# Designing a nanobody against gamma-glutamylcyclotransferase

The target is gamma-glutamylcyclotransferase from Leptolyngbya.

Target sequence: MVIRVFVYGSLKPGEVNYKRYCQGRVTSEEEAIARGDLYDFPHLGYPAMTGGSSLVYGYVLSFDDPTLLQSLDWLEEYDPHRPVEENEYYREIIEVEGCDRQPLGQAWCYLMHPDKILTLRGVQVASGKWASRQAFFPDAV

Starting nanobody, numbered sequentially along the chain: QVQLQESGGGLVQPGGSLRLSCAASGSDFSRYDMGWYRQPPGKQREWVATIIRGGIIKYADSVKGRFAISRDNAKNTVYLQMNDLKPEDTAVYYCNAVRKALYSWGQGTQVTVSS

Structure prediction before any mutation:
Amino acid sequence: MVIRVFVYGSLKPGEVNYKRYCQGRVTSEEEAIARGDLYDFPHLGYPAMTGGSSLVYGYVLSFDDPTLLQSLDWLEEYDPHRPVEENEYYREIIEVEGCDRQPLGQAWCYLMHPDKILTLRGVQVASGKWASRQAFFPDAV
Amino acid sequence: QVQLQESGGGLVQPGGSLRLSCAASGSDFSRYDMGWYRQPPGKQREWVATIIRGGIIKYADSVKGRFAISRDNAKNTVYLQMNDLKPEDTAVYYCNAVRKALYSWGQGTQVTVSS
Repeated sequence: MVIRVFVYGSLKPGEVNYKRYCQGRVTSEEEAIARGDLYDFPHLGYPAMTGGSSLVYGYVLSFDDPTLLQSLDWLEEYDPHRPVEENEYYREIIEVEGCDRQPLGQAWCYLMHPDKILTLRGVQVASGKWASRQAFFPDAV
Repeated sequence: QVQLQESGGGLVQPGGSLRLSCAASGSDFSRYDMGWYRQPPGKQREWVATIIRGGIIKYADSVKGRFAISRDNAKNTVYLQMNDLKPEDTAVYYCNAVRKALYSWGQGTQVTVSS
């Protein structure tokens, strides 16, 4: 079965965790848009998405290997057997769109509860586009 | 926040071997991807090897077949076994730990390969 994940942060192609976790394990990647609000944590170096009415720009990564999804859960420190408030991120199925705003179907997305955005002092990214600021990425082009 | 301490560096003749160790403390070691970088004299820091939790191991082309990275979660330690050492392997070797996208670095240990 094909598994699809919408990524908007460090798992995007060209970002550090794509090379660490996804390279060689995905079957396709496709630019995509999702509804929600995007936040940056300048002191942490990674973003988070909440539900919301803004546009978040990213990619849908497609893959057949269910062990990749387990690896991403590990990276995001998500445990489906814990309450949502005890996970930093949780994942849900969301609707995604292409760059032409046509439906692309559904994908998993890692989201953060709004209370954690406040606790971590997140800064909203009005553009809906996040990119890393760190200089040290293994195997970065 | 994790603290990293490298050890095992030193002076070795070409063709020799060294084993570097990096002990982690102050946080849950099992949550981190671990790696080794090196900084040759007068050059930028370059990637050497990575071991991701879950068992994925990657090497720079210049060290494949000569270096081996491993980890021992019970001892909170990552290792770099370096065999068939060459003068171009001379560098300060740094251990790093990565959680999500945040890097932590050790202080480095000097490796010198010289006759």

All structures and binding effects described here are computed predictions, not experimental measurements.

## Trial 1

Q: With the swaps R31V, D33Q and I52F, does the binder hold the target as well as the starting design, our reference?

A: No, it is predicted to hold less well. In the reference, D33 in CDR1 forms a salt bridge with target R20 and a hydrogen bond with target Y21, while I52 in CDR2 rests against both. Losing the charge or adding bulk could disturb this patch, but the variant cannot be placed reliably.

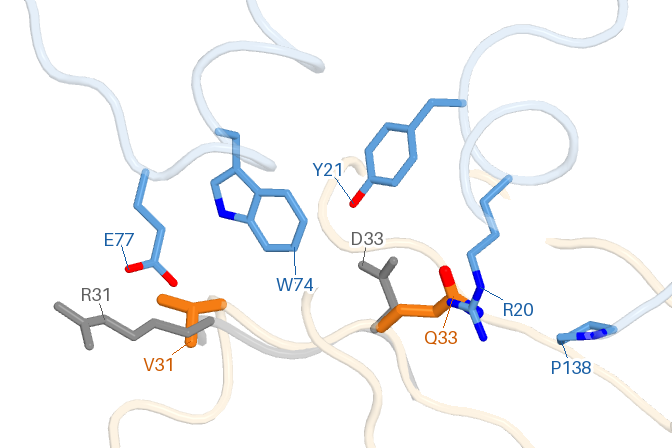
D33Q and R31V overlaid on the reference pose near target R20, Y21 and E77, with old side chains gray, new ones orange and target residues blue. Throughout, dashed lines are the polar contacts of just the one model drawn; only those that persist from model to model count as bonds in the text.

## Trial 2

Q: Is the Y32K, I56V and V98E variant predicted to improve on the reference?

A: No, it is a step backward, with no dependable pose. Of these binder residues, only V98 in CDR3 has a firm contact, against target R20. Glutamate might complement that arginine, but may be too large here.

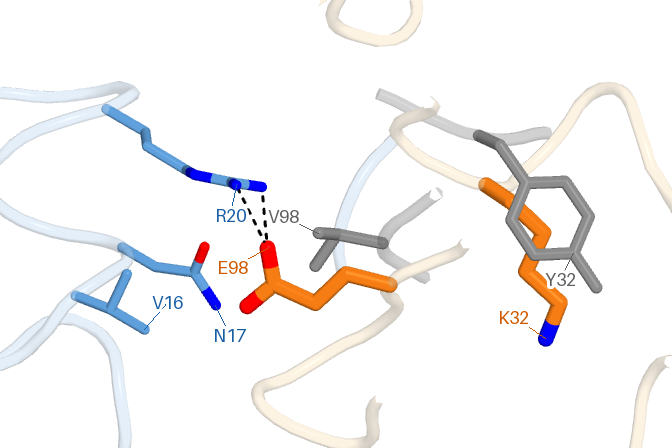
V98E and Y32K, shown with target V16, N17 and R20.

## Trial 3

Q: Which direction does binding move with R31I and K58D?

A: Downward, in the prediction. Binder R31 only grazes target E77, whereas K58 in CDR2 hydrogen-bonds to the backbone of target K19. Aspartate cannot donate that bond, a possible cause, though the new pose is uncertain.

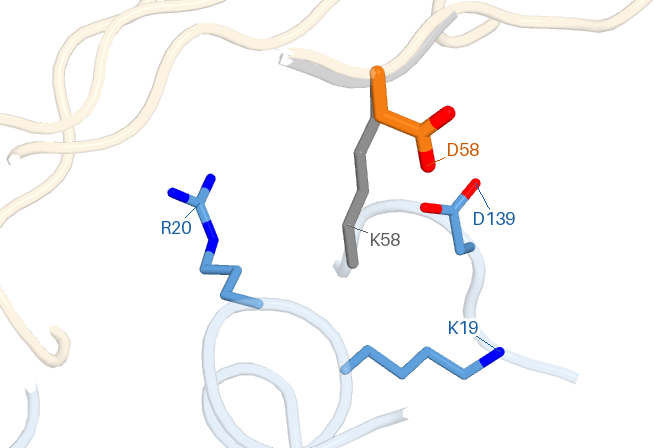
K58D overlaid on the reference pose near target K19, R20 and D139.

## Trial 4

Q: How does the V98R and R99L variant fare against the reference?

A: It is predicted to fare worse. Leucine cannot keep binder R99's salt bridges to target E77 and E88, and arginine at 98 would put positive charge beside target R20. Either might explain why no clear pose emerges.

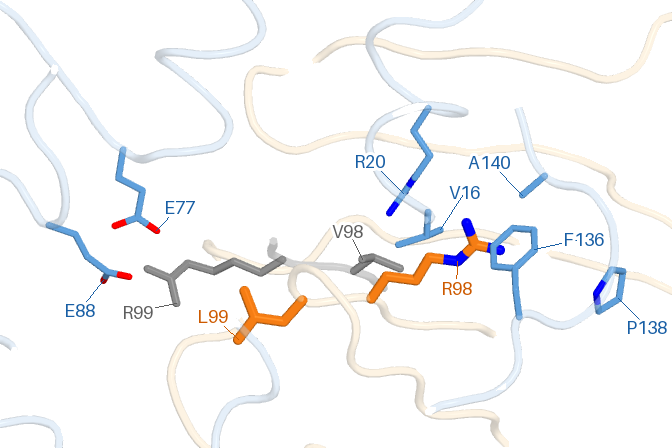
V98R and R99L, shown with target R20, E77 and E88.

## Trial 5

Q: Say we build in I52V and L102V. Gain, loss, or no real change?

A: A predicted loss. Binder I52 lies against target R20 and Y21, and L102 in CDR3 against target L44. The shorter valines may change that fit, but the modelled placement is too uncertain to tell.

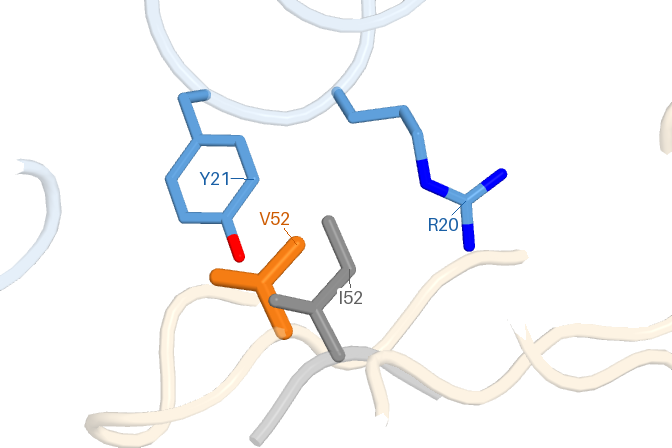
I52V beside target R20 and Y21.

## Trial 6

Q: Should the D33K and L102F variant bind worse than the reference?

A: Yes, it is expected to bind worse, and its pose is unresolved. Lysine would turn binder D33's attraction to target R20 into repulsion. The larger ring at 102, near target L44, may also contribute.

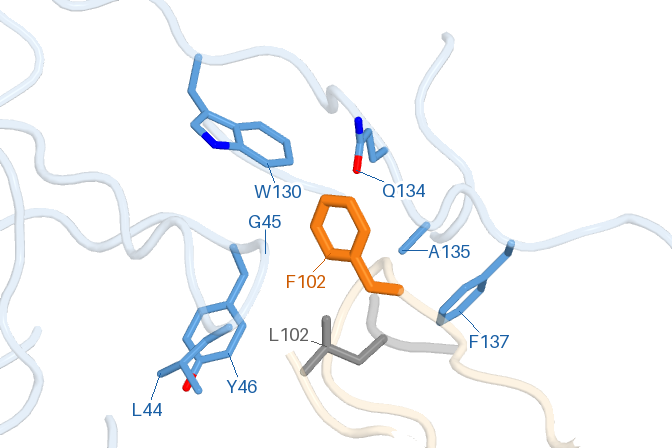
L102F, shown with target L44, G45 and Y46.

## Trial 7

Q: Does the I52T variant hold the target as well as before?

A: No, its predicted hold is weaker. Threonine puts a smaller, more polar side chain where isoleucine meets target R20 and Y21. This swap alone causes the setback in this background, but without a trustworthy pose the mechanism stays open.

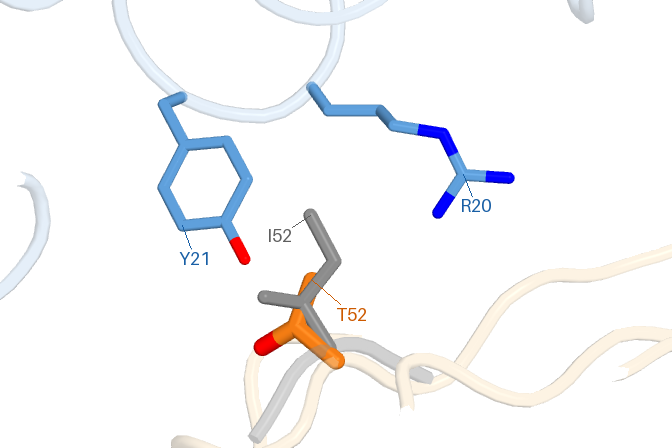
I52T overlaid on the reference pose beside target R20 and Y21.

## Trial 8

Q: Are K100R and Y103Q, both in CDR3, predicted to be an improvement?

A: No, the result is roughly equal. Binder R100 keeps the salt bridge to target E88 and adds one to E77. Binder Q103 stays against target F136 but gives up tyrosine's contacts with V16 and P138. Gains and losses may cancel, and the starting design remains the reference.

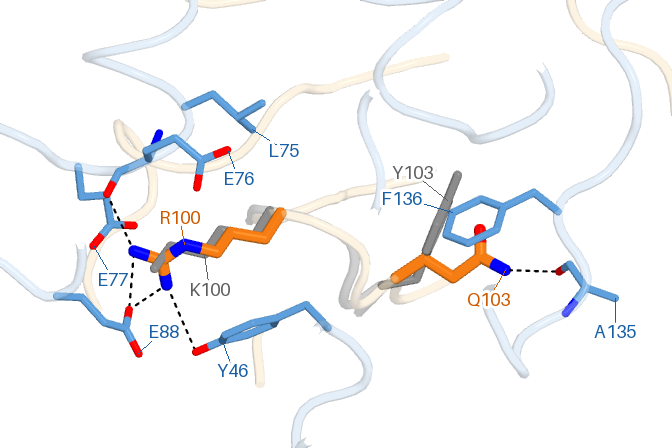
K100R and Y103Q, shown with target Y46, E77, E88 and F136.

## Trial 9

Q: Which way does binding move with D33F, L102D and Y103T?

A: Predicted binding moves downward, with no reliable pose. The swaps remove the charge that pairs with target R20, put an acid near hydrophobic target L44, and take away the ring lying against target V16, F136 and P138. Their effects cannot be separated.

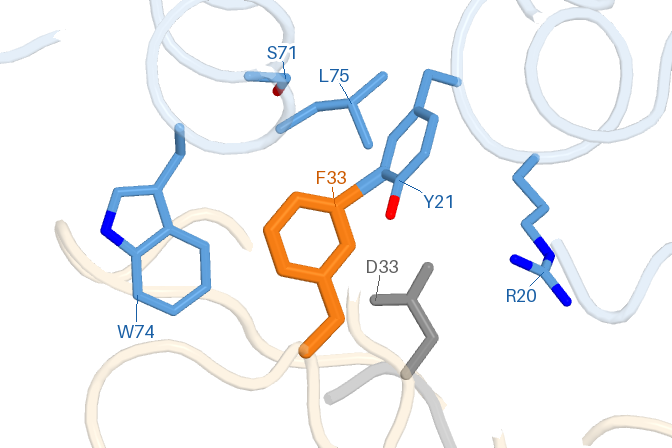
D33F, shown with target R20, Y21 and W74.

## Trial 10

Q: How does the binder fare with I52T and K58N together?

A: It is predicted to fare better and becomes the reference. Binder T52 still meets target R20 and Y21, while N58 hydrogen-bonds to target R25 and the backbone of K19 and R20. The pose shifts, bringing binder R53 against target L75 and breaking, among other contacts, binder D33's salt bridge.

Since I52T alone does worse, K58N makes the difference in this pairing, perhaps because its short amide can both donate and accept hydrogen bonds.

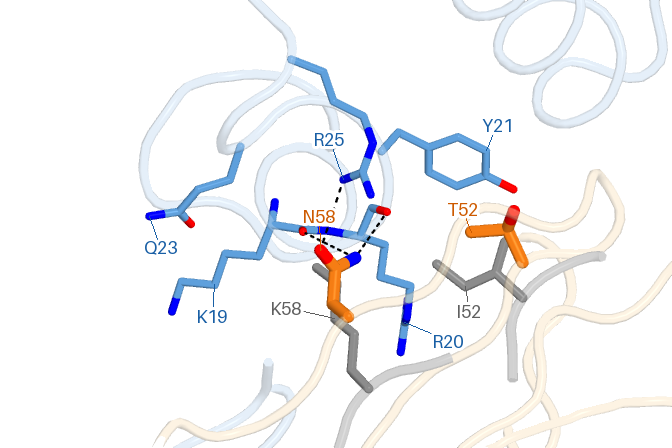
K58N and I52T beside target K19, R20, Y21 and R25.

## Trial 11

Q: Say we introduce D33Y, T52I and R53M. Gain, loss, or no real change?

A: A large predicted loss, with no settled pose. In the reference, binder D33 hydrogen-bonds to target Y21, and binder R53 to the backbone of target W74. Methionine cannot replace the latter bond, and the larger residues at 33 and 52 may crowd target Y21.

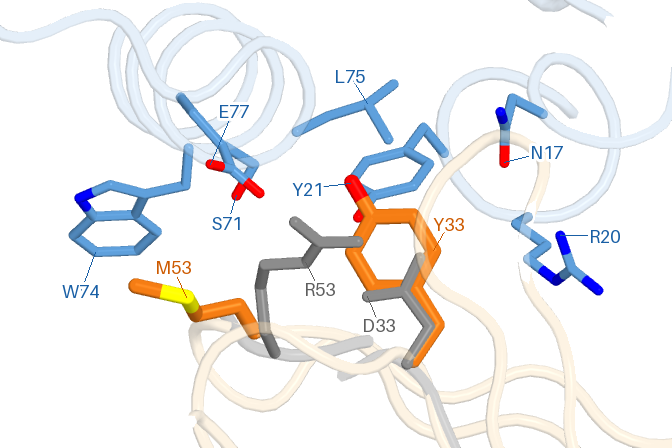
D33Y and R53M overlaid on the reference pose near target Y21, W74 and L75.

## Trial 12

Q: Should the V98A variant bind worse than the reference?

A: No, it is expected to bind far better, and it becomes the reference. Valine presses against target R20, whereas alanine only brushes it. Binder K100 also switches its salt bridge from target E88 to E76. These contacts do not readily explain so large a gain, though R20 may benefit from extra room, consistent with the poorer variants carrying glutamate or arginine at 98.

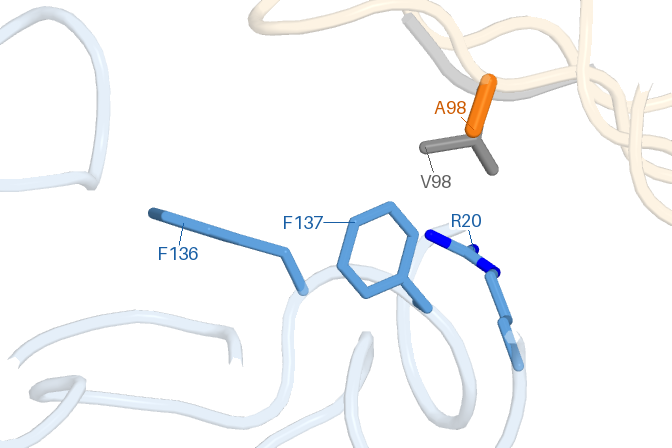
V98A, shown with target R20, F136 and F137.

## Trial 13

Q: With T52I, I56V and K100R, does the binder hold on as well as before?

A: No, its predicted hold is far weaker. Binder I52 keeps threonine's partners, V56 loses touch with target Y21, and R100 pairs with target E88 instead of E76. Binder N58 also loses its bond to the target K19 backbone. A disturbed CDR2 fit is plausible, but no single swap can be blamed.

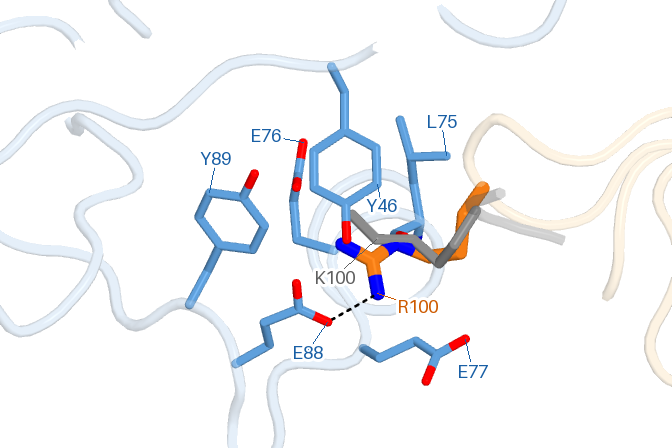
K100R among target Y46, E76, E88 and Y89.

## Trial 14

Q: Is the D33Y, T50S and Y103R variant predicted to be an improvement?

A: No, it is a large step backward and cannot be positioned with confidence. In the reference, binder D33, T50 and Y103 touch target Y21, R20 and F137, respectively. Crowding at 33, reduced packing at 50 or positive charge near target R20 could each hurt.

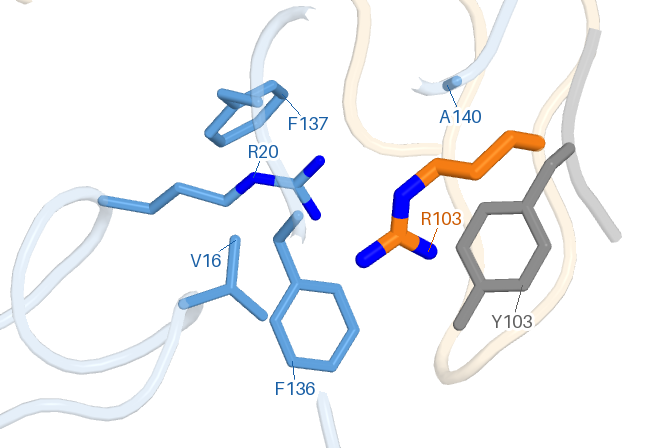
Y103R, shown with target V16, R20 and F137.

## Trial 15

Q: Which direction does binding take with N58Q and A101V?

A: Sharply downward, in the prediction. Glutamine's extra length may misalign the bonds binder N58 makes to the target backbone at K19 and R20. Valine may also be too bulky where binder A101 meets target L44. No reliable pose confirms either idea.

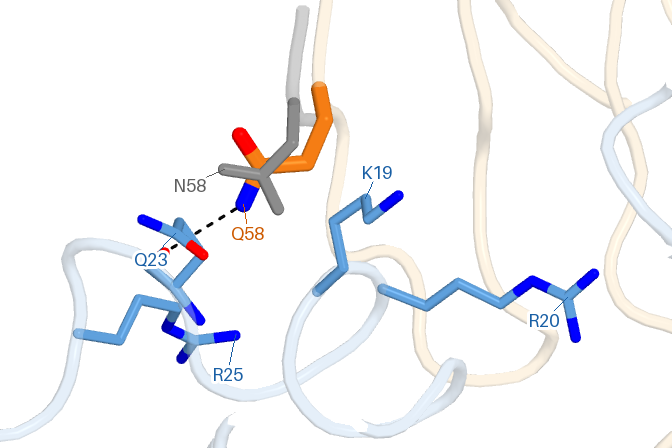
N58Q beside target K19, R20 and R25.

## Trial 16

Q: Say we make N96D, L102V and Y103E in CDR3. Gain, loss, or no real change?

A: A predicted gain, and the swaps are kept. Binder N96 only skims the target and Y103 rests on target F137, whereas D96 and E103 both form salt bridges with target R20. Binder V102 lightly touches target L44, where leucine has no steady contact, and framework residues Q44 and E46 now meet target P138. Charge pairing probably helps, though no swap is tested alone.

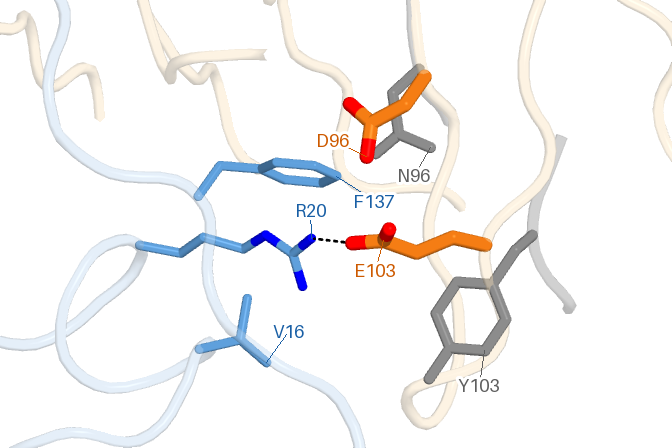
Y103E and N96D, shown with target V16, R20 and F137.

## What this target wants from a binder

The best design carries I52T, K58N, N96D, V98A, L102V and Y103E. It is predicted to bind far better than the start, with a confidently modelled interface.

Final sequence: QVQLQESGGGLVQPGGSLRLSCAASGSDFSRYDMGWYRQPPGKQREWVATITRGGIINYADSVKGRFAISRDNAKNTVYLQMNDLKPEDTAVYYCDAARKAVESWGQGTQVTVSS

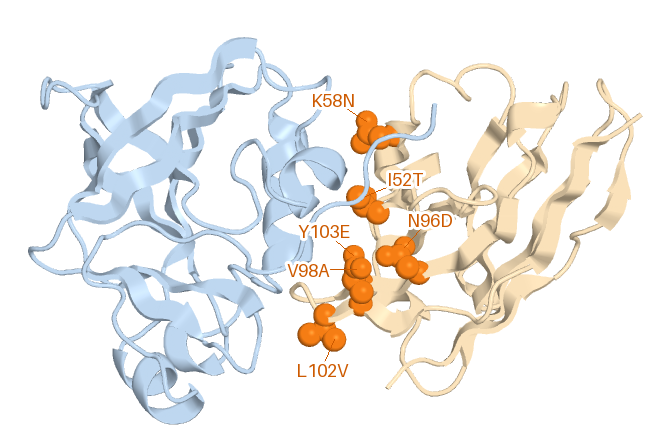
The final complex, with the target pale blue, the binder pale orange and side chains that differ from the start as orange spheres.

The predictions favor a binder built around target R20: acids at 96 and 103 to pair with it, threonines at 50 and 52 to lie against it, and a small alanine at 98. They also favor a short amide at 58 for the neighboring target backbone, and aspartate at 33 for target Y21.

Around this center, binder R53, R99 and K100 supply positive charge to the acidic patch at target E77 and E88. The binder's framework, including Y37, W47 and W105, covers the target's tail from F137 to V141.

The predictions disfavor replacing binder D33, enlarging 98, putting aspartate or glutamine at 58, stripping the charge from 53 or 99, and adding positive charge near target R20. These cautions come from combined swaps, and context matters: I52T does worse alone, yet belongs to the best design alongside K58N.